Interviewer: The target is a BlaI/MecI/CopY family transcriptional regulator from Verrucomicrobiaceae, with this sequence: MARKKKPEPLSGLSRRETQIMEILFELGEATVGAVTERLPDELSPNGVRTMLMILEGKGRVTRRKEGREFFYKPSTDPAIAGQSALQQVLRVFFDGSLKQALQARFTGEGAAPDAAEIAELEALVREAKKQAKKGEQP

The starting nanobody is: QVQLQESGGGLVQAGGSLRLSCAASAAVSSFESVGWYRQAPGKERAAAAAASKSGTAYAADSVKGRFTISRDNAKNTVYLQMNSLKPEDTAVYYCAARLSSPDSPLYWGQGTQVTVSS

This is the structural model for those sequences.
């Protein structure tokens, strides 16, 4: 069964477009005013409206009207967008390897994961192992 | 209900210039935003440049300083002036616009081919 190709949620975007998408993912949905307030640069509300039109034309946002205001949200569910972003990071920097990414996380200069997080990761790996065994059975 | 029709595409040598036109069935003074998108063969549609009523609001890094949007209210037309053209600018160019009215969808033209030869 052929799967339809999904839009890549954050790839192919300029720096400004990415900033706006990140704000929308953080807020869930937002007005032009809310986006404008969170941008680190001096982009006017008219500029923000134009950028949102650009993102809409690229299929990255939708909008709805509620009363007198428009609310913009990402076209892609945050969980799906997060999965796609993770896959891109793995592909670009870690040779597609979750192991290499975890090695980088565990041995980097940042804080090491605590015992509770390690236990949660072990549970996830155990569950994934069970699902992998089911998928291998003829 | 707004129709947009692009024209002015064609073949041009690298380093040359073209001016694309987007004739509109609604007054261009009523456009809240207008943009030019482009799609090269085998690539996703990308935004090249866009403007609000107060002027240019976006230009892709690849076209910055080379592409300029303008409006001519008397001719009811939006323009894209493209200078210093490069082979990588080769694409189908689409005009898109949103009216100031609260319920305006995003309107699209049919596209015009621009080919830049080396």
């Amino acid at each position: 069964m052929a799967r339809k190709k999904k839009p890549e949620p954050l790839s192919g975007l300029s720096r400004r477009e990415t900033q706006i998408m990140e704000i929308l993912f953080e807020l869930g949905e937002a007005t032009v005013g809310a986006v404008t307030e969170r941008l680190p640069d001096e982009l006017s509300p008219n500029g923000v409206r134009t950028m949102l039109m650009i993102l809409e034309g690229k299929g990255r946002v939708t909008r709805r009207k509620e009363g007198r205001e428009f609310f913009y949200k990402p076209s892609t569910d945050p969980a799906i967008a997060g999965q796609s972003a993770l896959q891109q990071v793995l592909r670009v920097f870690f040779d597609g390897s979750l192991k290499q990414a975890l090695q980088a996380r565990f041995t980097g200069e940042g804080a090491a994961p605590d015992a509770a997080e390690i236990a949660e990761l072990e549970a996830l790996v155990r569950e994934a192992k069970k699902q992998a065994k089911k998928g291998e059975q003829p | 209900q707004v129709q947009l029709q692009e024209s002015g595409g064609g073949l041009v040598q690298a380093g040359g210039s073209l001016r694309l036109s987007c004739a509109a069935s609604a007054a261009v003074s009523s456009f809240e935003s207008v943009g030019w998108y482009r799609q090269a063969p085998g690539k996703e549609r990308a935004a090249a440049a866009a403007a609000s009523k107060s002027g240019t609001a976006y230009a892709a890094d690849s076209v910055k300083g080379r592409f300029t949007i303008s409006r001519d209210n008397a001719k009811n037309t939006v323009y894209l002036q493209m200078n210093s053209l490069k082979p990588e600018d080769t694409a189908v160019y689409y005009c898109a616009a949103r009216l100031s009215s609260p319920d305006s969808p995003l309107y699209w033209g049919q596209g015009t081919q621009v080919t830049v030869s080396s």

Designer: All structures and effects here come from computation, and none from experimental measurement.

Interviewer: Numbering sequentially along each chain, round one is p.Arg98Gln, in the binder's CDR3 loop. What happens?

Designer: Computed binding goes down. Glutamine stays polar but drops the positive charge. Neither this variant nor the starting design, our baseline, has a reliable placement on the target, so contacts cannot explain the result.

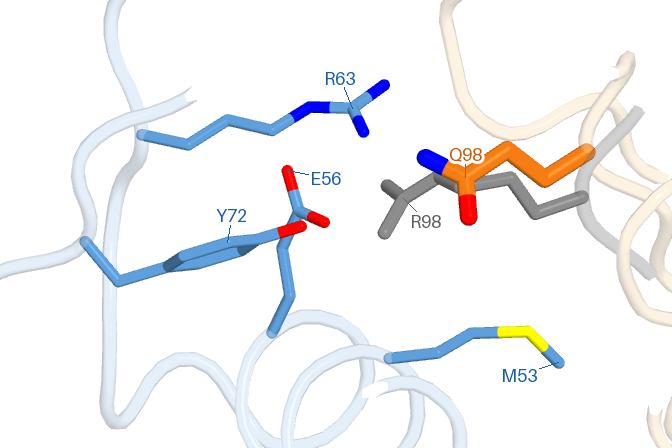
Mutation p.Arg98Gln, with the old side chain gray, the new one orange, and target Met53, Glu56, Arg63 and Tyr72 blue. In every panel, a dashed line is a polar contact in that particular model; the discussion ignores those that don't recur across predictions.

Interviewer: And p.Asp103Leu, also in CDR3?

Designer: The calculation disfavors it. A hydrophobic side chain replaces an acidic one, and the binder's position stays uncertain.

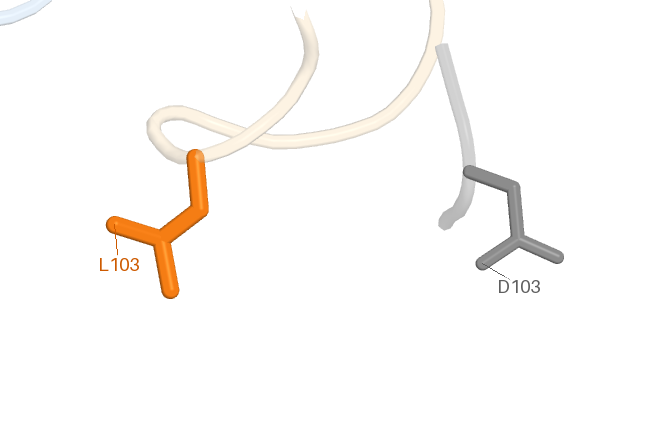
Mutation p.Asp103Leu, with the old binder overlaid on the new pose and no target residue near enough to draw.

Interviewer: What about p.Leu106Arg in the same loop?

Designer: It is expected to reduce affinity. Leucine gives way to a long, positively charged side chain, with no dependable contacts for either.

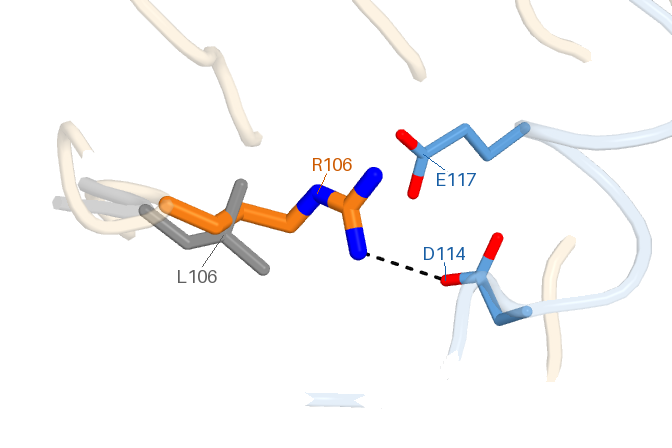
Mutation p.Leu106Arg with target Asp114 and Glu117, the old binder overlaid on the new pose.

Interviewer: How does p.Ser52Thr fare in CDR2?

Designer: The modelled interaction gets weaker. Threonine keeps the hydroxyl and adds a methyl group, but the model cannot say what that group meets.

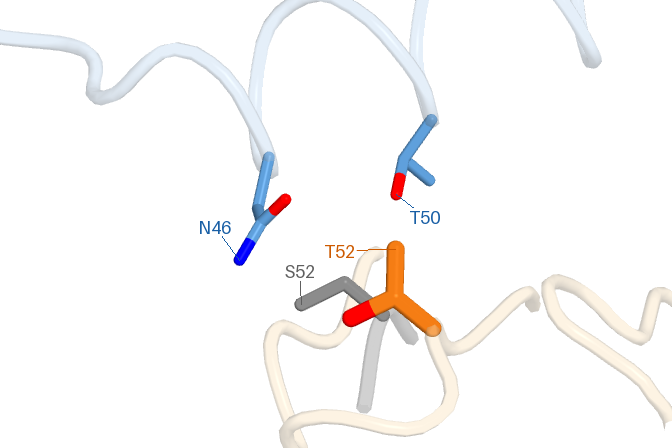
Mutation p.Ser52Thr with target Asn46 and Thr50.

Interviewer: What does p.Ala57Pro do in that loop?

Designer: It lowers computed binding. Proline restricts the backbone and removes its amide hydrogen, though without a settled pose the cause stays open.

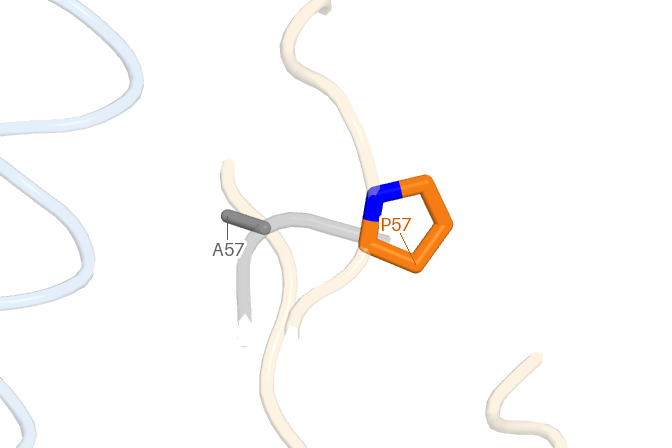
Mutation p.Ala57Pro, with the old binder overlaid on the new pose and no target residue near enough to draw.

Interviewer: Round six is p.Ala50Leu, again in CDR2.

Designer: This is disfavored by the calculation. It adds hydrophobic bulk without establishing a clear binding orientation.

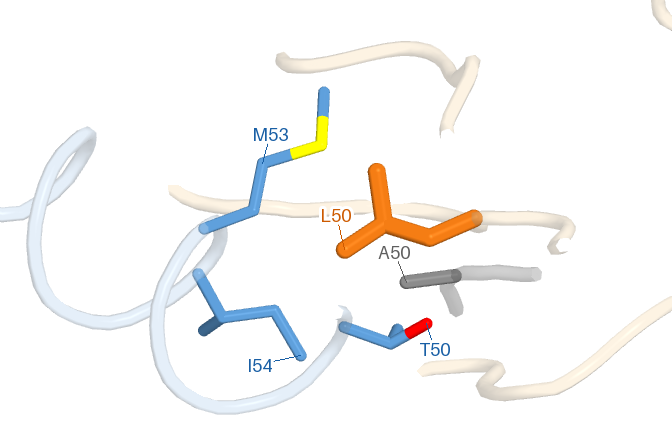
Mutation p.Ala50Leu with target Thr50, Met53 and Ile54.

Interviewer: Back in CDR3, what comes of p.Arg98Trp?

Designer: Predicted affinity falls. A broad aromatic ring replaces a flexible, charged side chain, and neither has contacts I can trust.

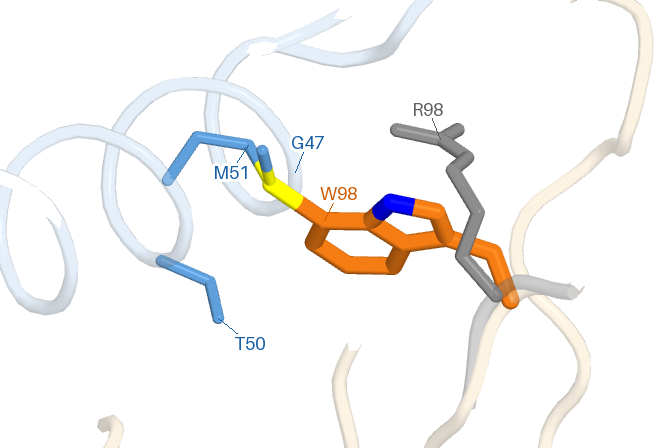
Mutation p.Arg98Trp with target Gly47, Thr50 and Met51, the old binder overlaid on the new pose.

Interviewer: And p.Ser33Thr, in CDR1?

Designer: Computed binding drops. The hydroxyl remains and a branch appears next to the backbone, but the complex is too uncertain to show why that matters.

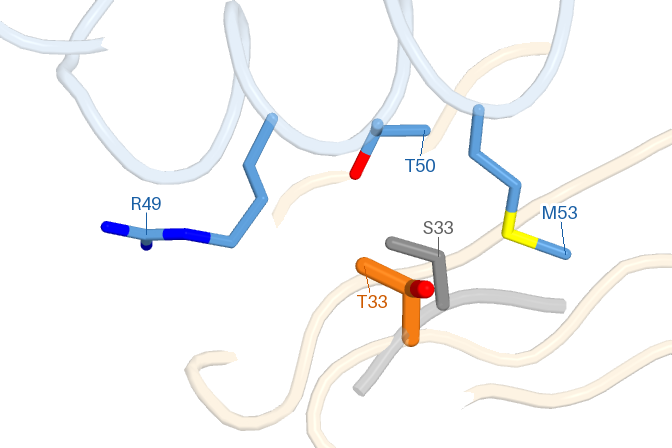
Mutation p.Ser33Thr with target Arg49, Thr50 and Met53.

Interviewer: What about p.Ser33Leu instead?

Designer: It also weakens the modelled interaction. Leucine is larger and has no hydroxyl, and the interface remains unresolved.

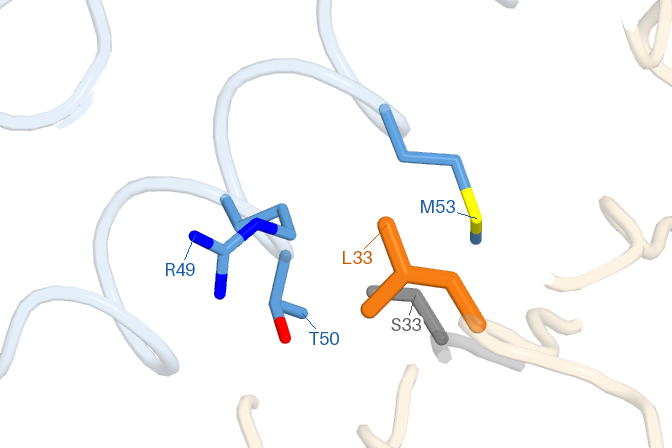
Mutation p.Ser33Leu with target Arg49, Thr50 and Met53.

Interviewer: Round ten reverses a CDR3 charge with p.Arg98Asp.

Designer: That is expected to reduce affinity. Glutamine, tryptophan and aspartate all trail arginine, which suggests its positive charge is useful, although no reliable pose backs that inference here.

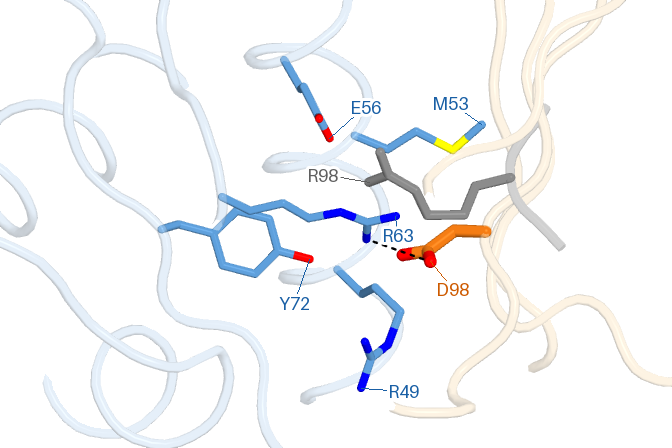
Mutation p.Arg98Asp with target Arg49, Met53, Glu56, Arg63 and Tyr72.

Interviewer: How does p.Asp103Asn compare with the baseline?

Designer: Computed binding goes down, with the placement still in doubt. Asparagine keeps roughly aspartate's shape but, like leucine, lacks its charge, so the charge may matter at this CDR3 position.

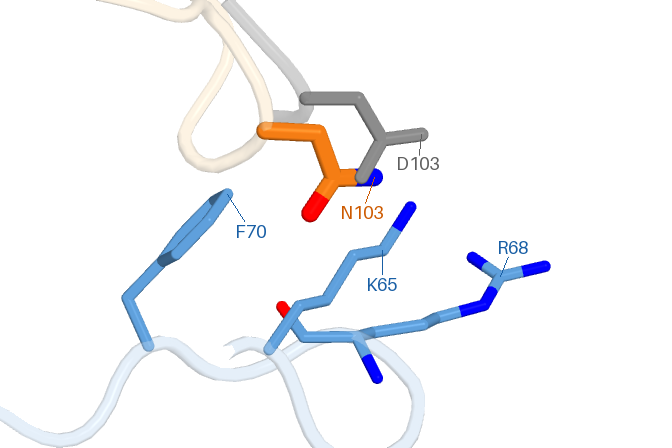
Mutation p.Asp103Asn with target Lys65, Arg68 and Phe70, the old binder overlaid on the new pose.

Interviewer: And p.Ser52Ala, in CDR2?

Designer: The calculation disfavors it, so the starting design remains the baseline. Removing the hydroxyl and adding a methyl both cost something, hinting that serine's size and polarity suit this spot, though there are no firm contacts to check.

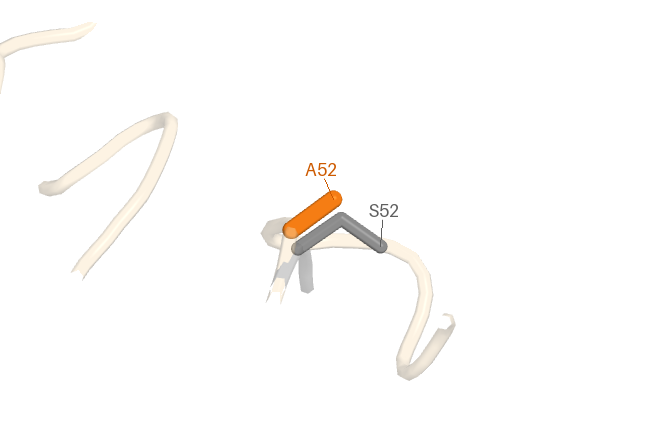
Mutation p.Ser52Ala, with the old binder overlaid on the new pose and no target residue near enough to draw.

Interviewer: What happens with p.Leu106Ile, in CDR3?

Designer: Computed binding goes up sharply, and this becomes the baseline. The leucine version has no credible placement, whereas Ile106 rests against Met53 and Glu56 on a target helix. Isoleucine has leucine's size but branches closer to the backbone. That shape may fit the methionine and the glutamate's carbon chain better, or it may steady the loop.

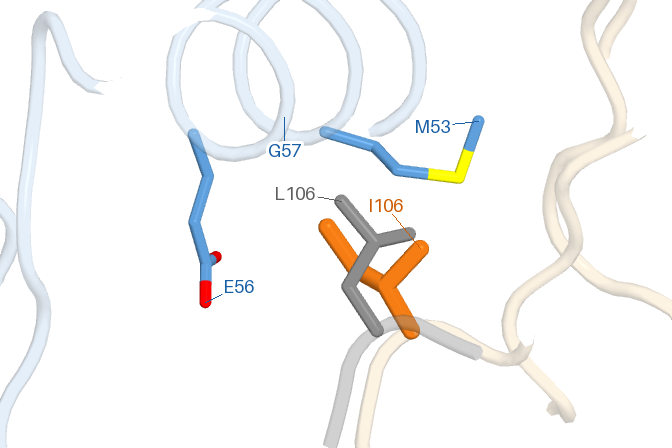
Mutation p.Leu106Ile with target Met53, Glu56 and Gly57.

Interviewer: With Ile106 carried forward, what does p.Ser54Asp do in CDR2?

Designer: It is expected to enhance affinity, and it joins the baseline. The binder's Ser54 hydrogen-bonds to target Asn46, while Asp54 bonds to Ser44 in a neighboring target loop. Elsewhere, binder Ala57 loses its contact with target Thr50. A carboxylate is a good hydrogen-bond acceptor, so the new pairing may outweigh those losses.

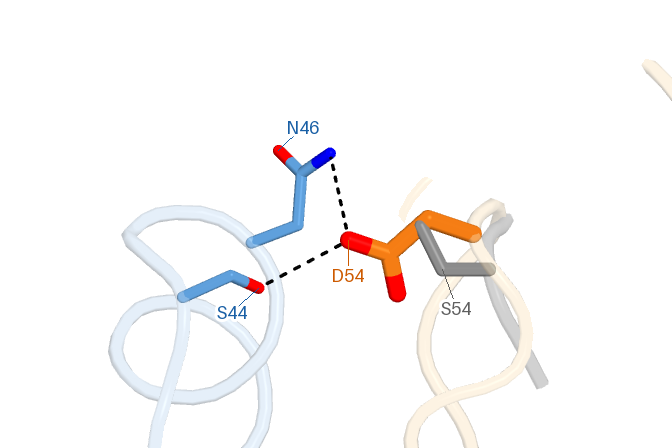
Mutation p.Ser54Asp with target Ser44 and Asn46.

Interviewer: Next is p.Tyr58Phe, in the same binder loop.

Designer: The modelled interaction gets stronger, and this mutation is kept too. Tyr58 lies against target Met51. Phe58 retains that contact and also nestles among target Ser11, Leu13, Arg16, Leu43, Gly47 and Thr50. Burying a hydroxyl without a partner is costly, so removing it plausibly lets the ring settle into this partly hydrophobic pocket.

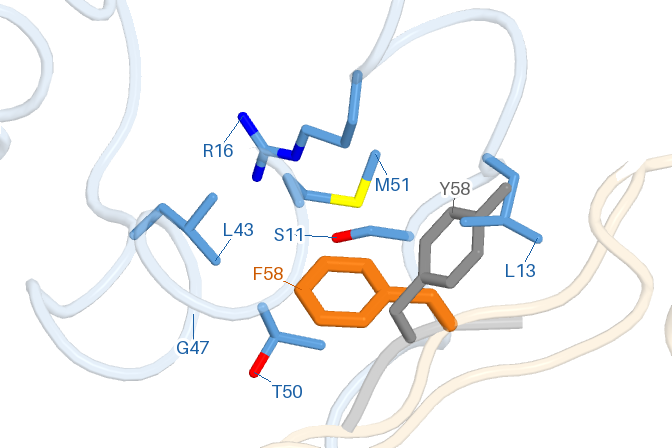
Mutation p.Tyr58Phe with target Ser11, Leu13, Arg16, Leu43, Gly47, Thr50 and Met51.

Interviewer: On that baseline, how does p.Ser33Phe fare in CDR1?

Designer: Computed binding falls steeply, so serine stays. Ser33 hydrogen-bonds to target Thr50, including its backbone, and fits against both Thr50 and Met53. With phenylalanine, the binder no longer has a dependable pose. The ring cannot replace a hydroxyl's bonds and probably needs too much room. Crowding would also fit the earlier threonine and leucine results.

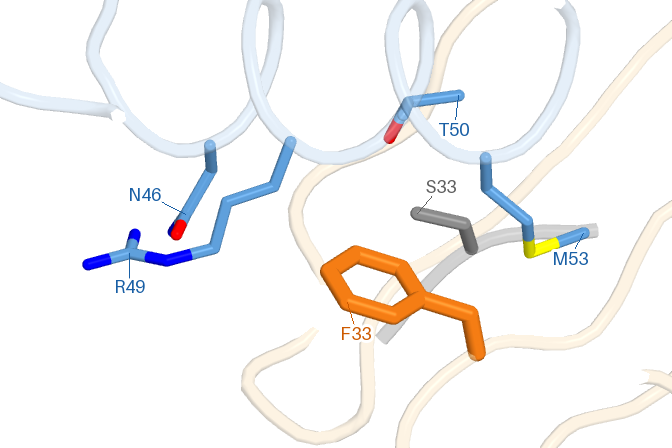
Mutation p.Ser33Phe with target Asn46, Arg49, Thr50 and Met53.

Interviewer: And p.Ile106Phe, in CDR3?

Designer: It is strongly disfavored by the calculation, and the baseline holds. Ile106 touches target Met53 and Glu56, whereas the phenylalanine variant cannot be placed with confidence. Since leucine and arginine also leave the pose uncertain, I infer that this site depends on isoleucine's particular shape, beyond simple hydrophobicity.

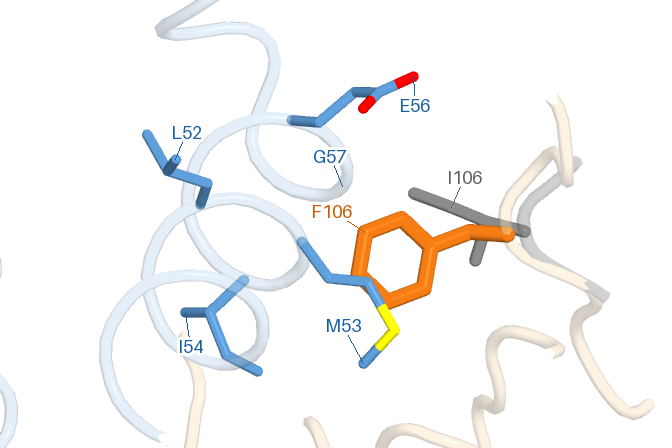
Mutation p.Ile106Phe with target Leu52, Met53, Ile54, Glu56 and Gly57, the variant overlaid on the earlier design's pose.

Interviewer: Which design comes out best overall?

Designer: The one carrying p.Ser54Asp/p.Tyr58Phe/p.Leu106Ile. Its computed binding is far stronger than the starting design's, and its interface is predicted with moderate confidence.

Its sequence is: QVQLQESGGGLVQAGGSLRLSCAASAAVSSFESVGWYRQAPGKERAAAAAASKDGTAFAADSVKGRFTISRDNAKNTVYLQMNSLKPEDTAVYYCAARLSSPDSPIYWGQGTQVTVSS

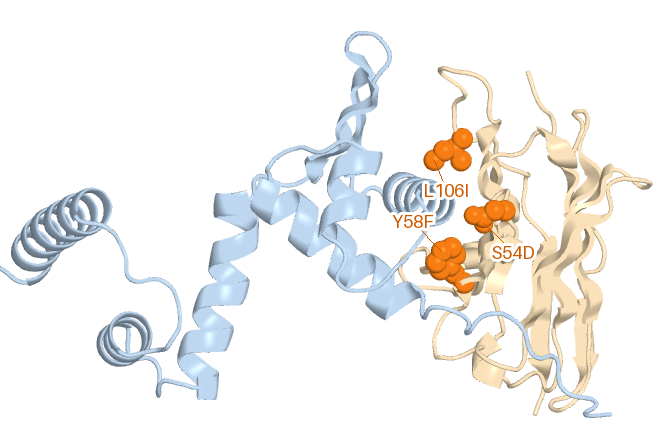
The whole final complex, with the target pale blue, the binder pale orange and the side chains of p.Ser54Asp/p.Tyr58Phe/p.Leu106Ile as orange spheres.

Interviewer: So what does this target want from a binder?

Designer: The predictions favor closely fitted hydrophobic side chains supported by short polar ones. On the binder, that means isoleucine at 106 against target Met53 and Glu56, and phenylalanine at 58 among target Leu13, Leu43 and Met51. It also means aspartate at 54 bonding to target Ser44, serine at 33 bonding to target Thr50, and serine at 52 beside target Asn46.

Complementary charges appear to help. In the final model, binder Arg98 forms a salt bridge with target Glu56, despite the nearby positive charge of target Arg63, and binder Asp103 pairs with target Lys65. Both pairs fit the early losses at those positions without proving their cause.

Other modelled contacts are untested by mutation. Binder Ala59 makes backbone hydrogen bonds with target Ser11 and Leu13. In the binder's framework, Glu44 pairs with target Arg60, and Tyr37 bonds to the backbone of target Met53 and Ile54.

The predictions argue most strongly against bulk at binder position 33 and against leucine, arginine or phenylalanine in place of Ile106. More tentatively, because those rounds lack reliable poses, they favor keeping the charges at binder positions 98 and 103, leaving Ser52 alone, and avoiding leucine at 50 and proline at 57.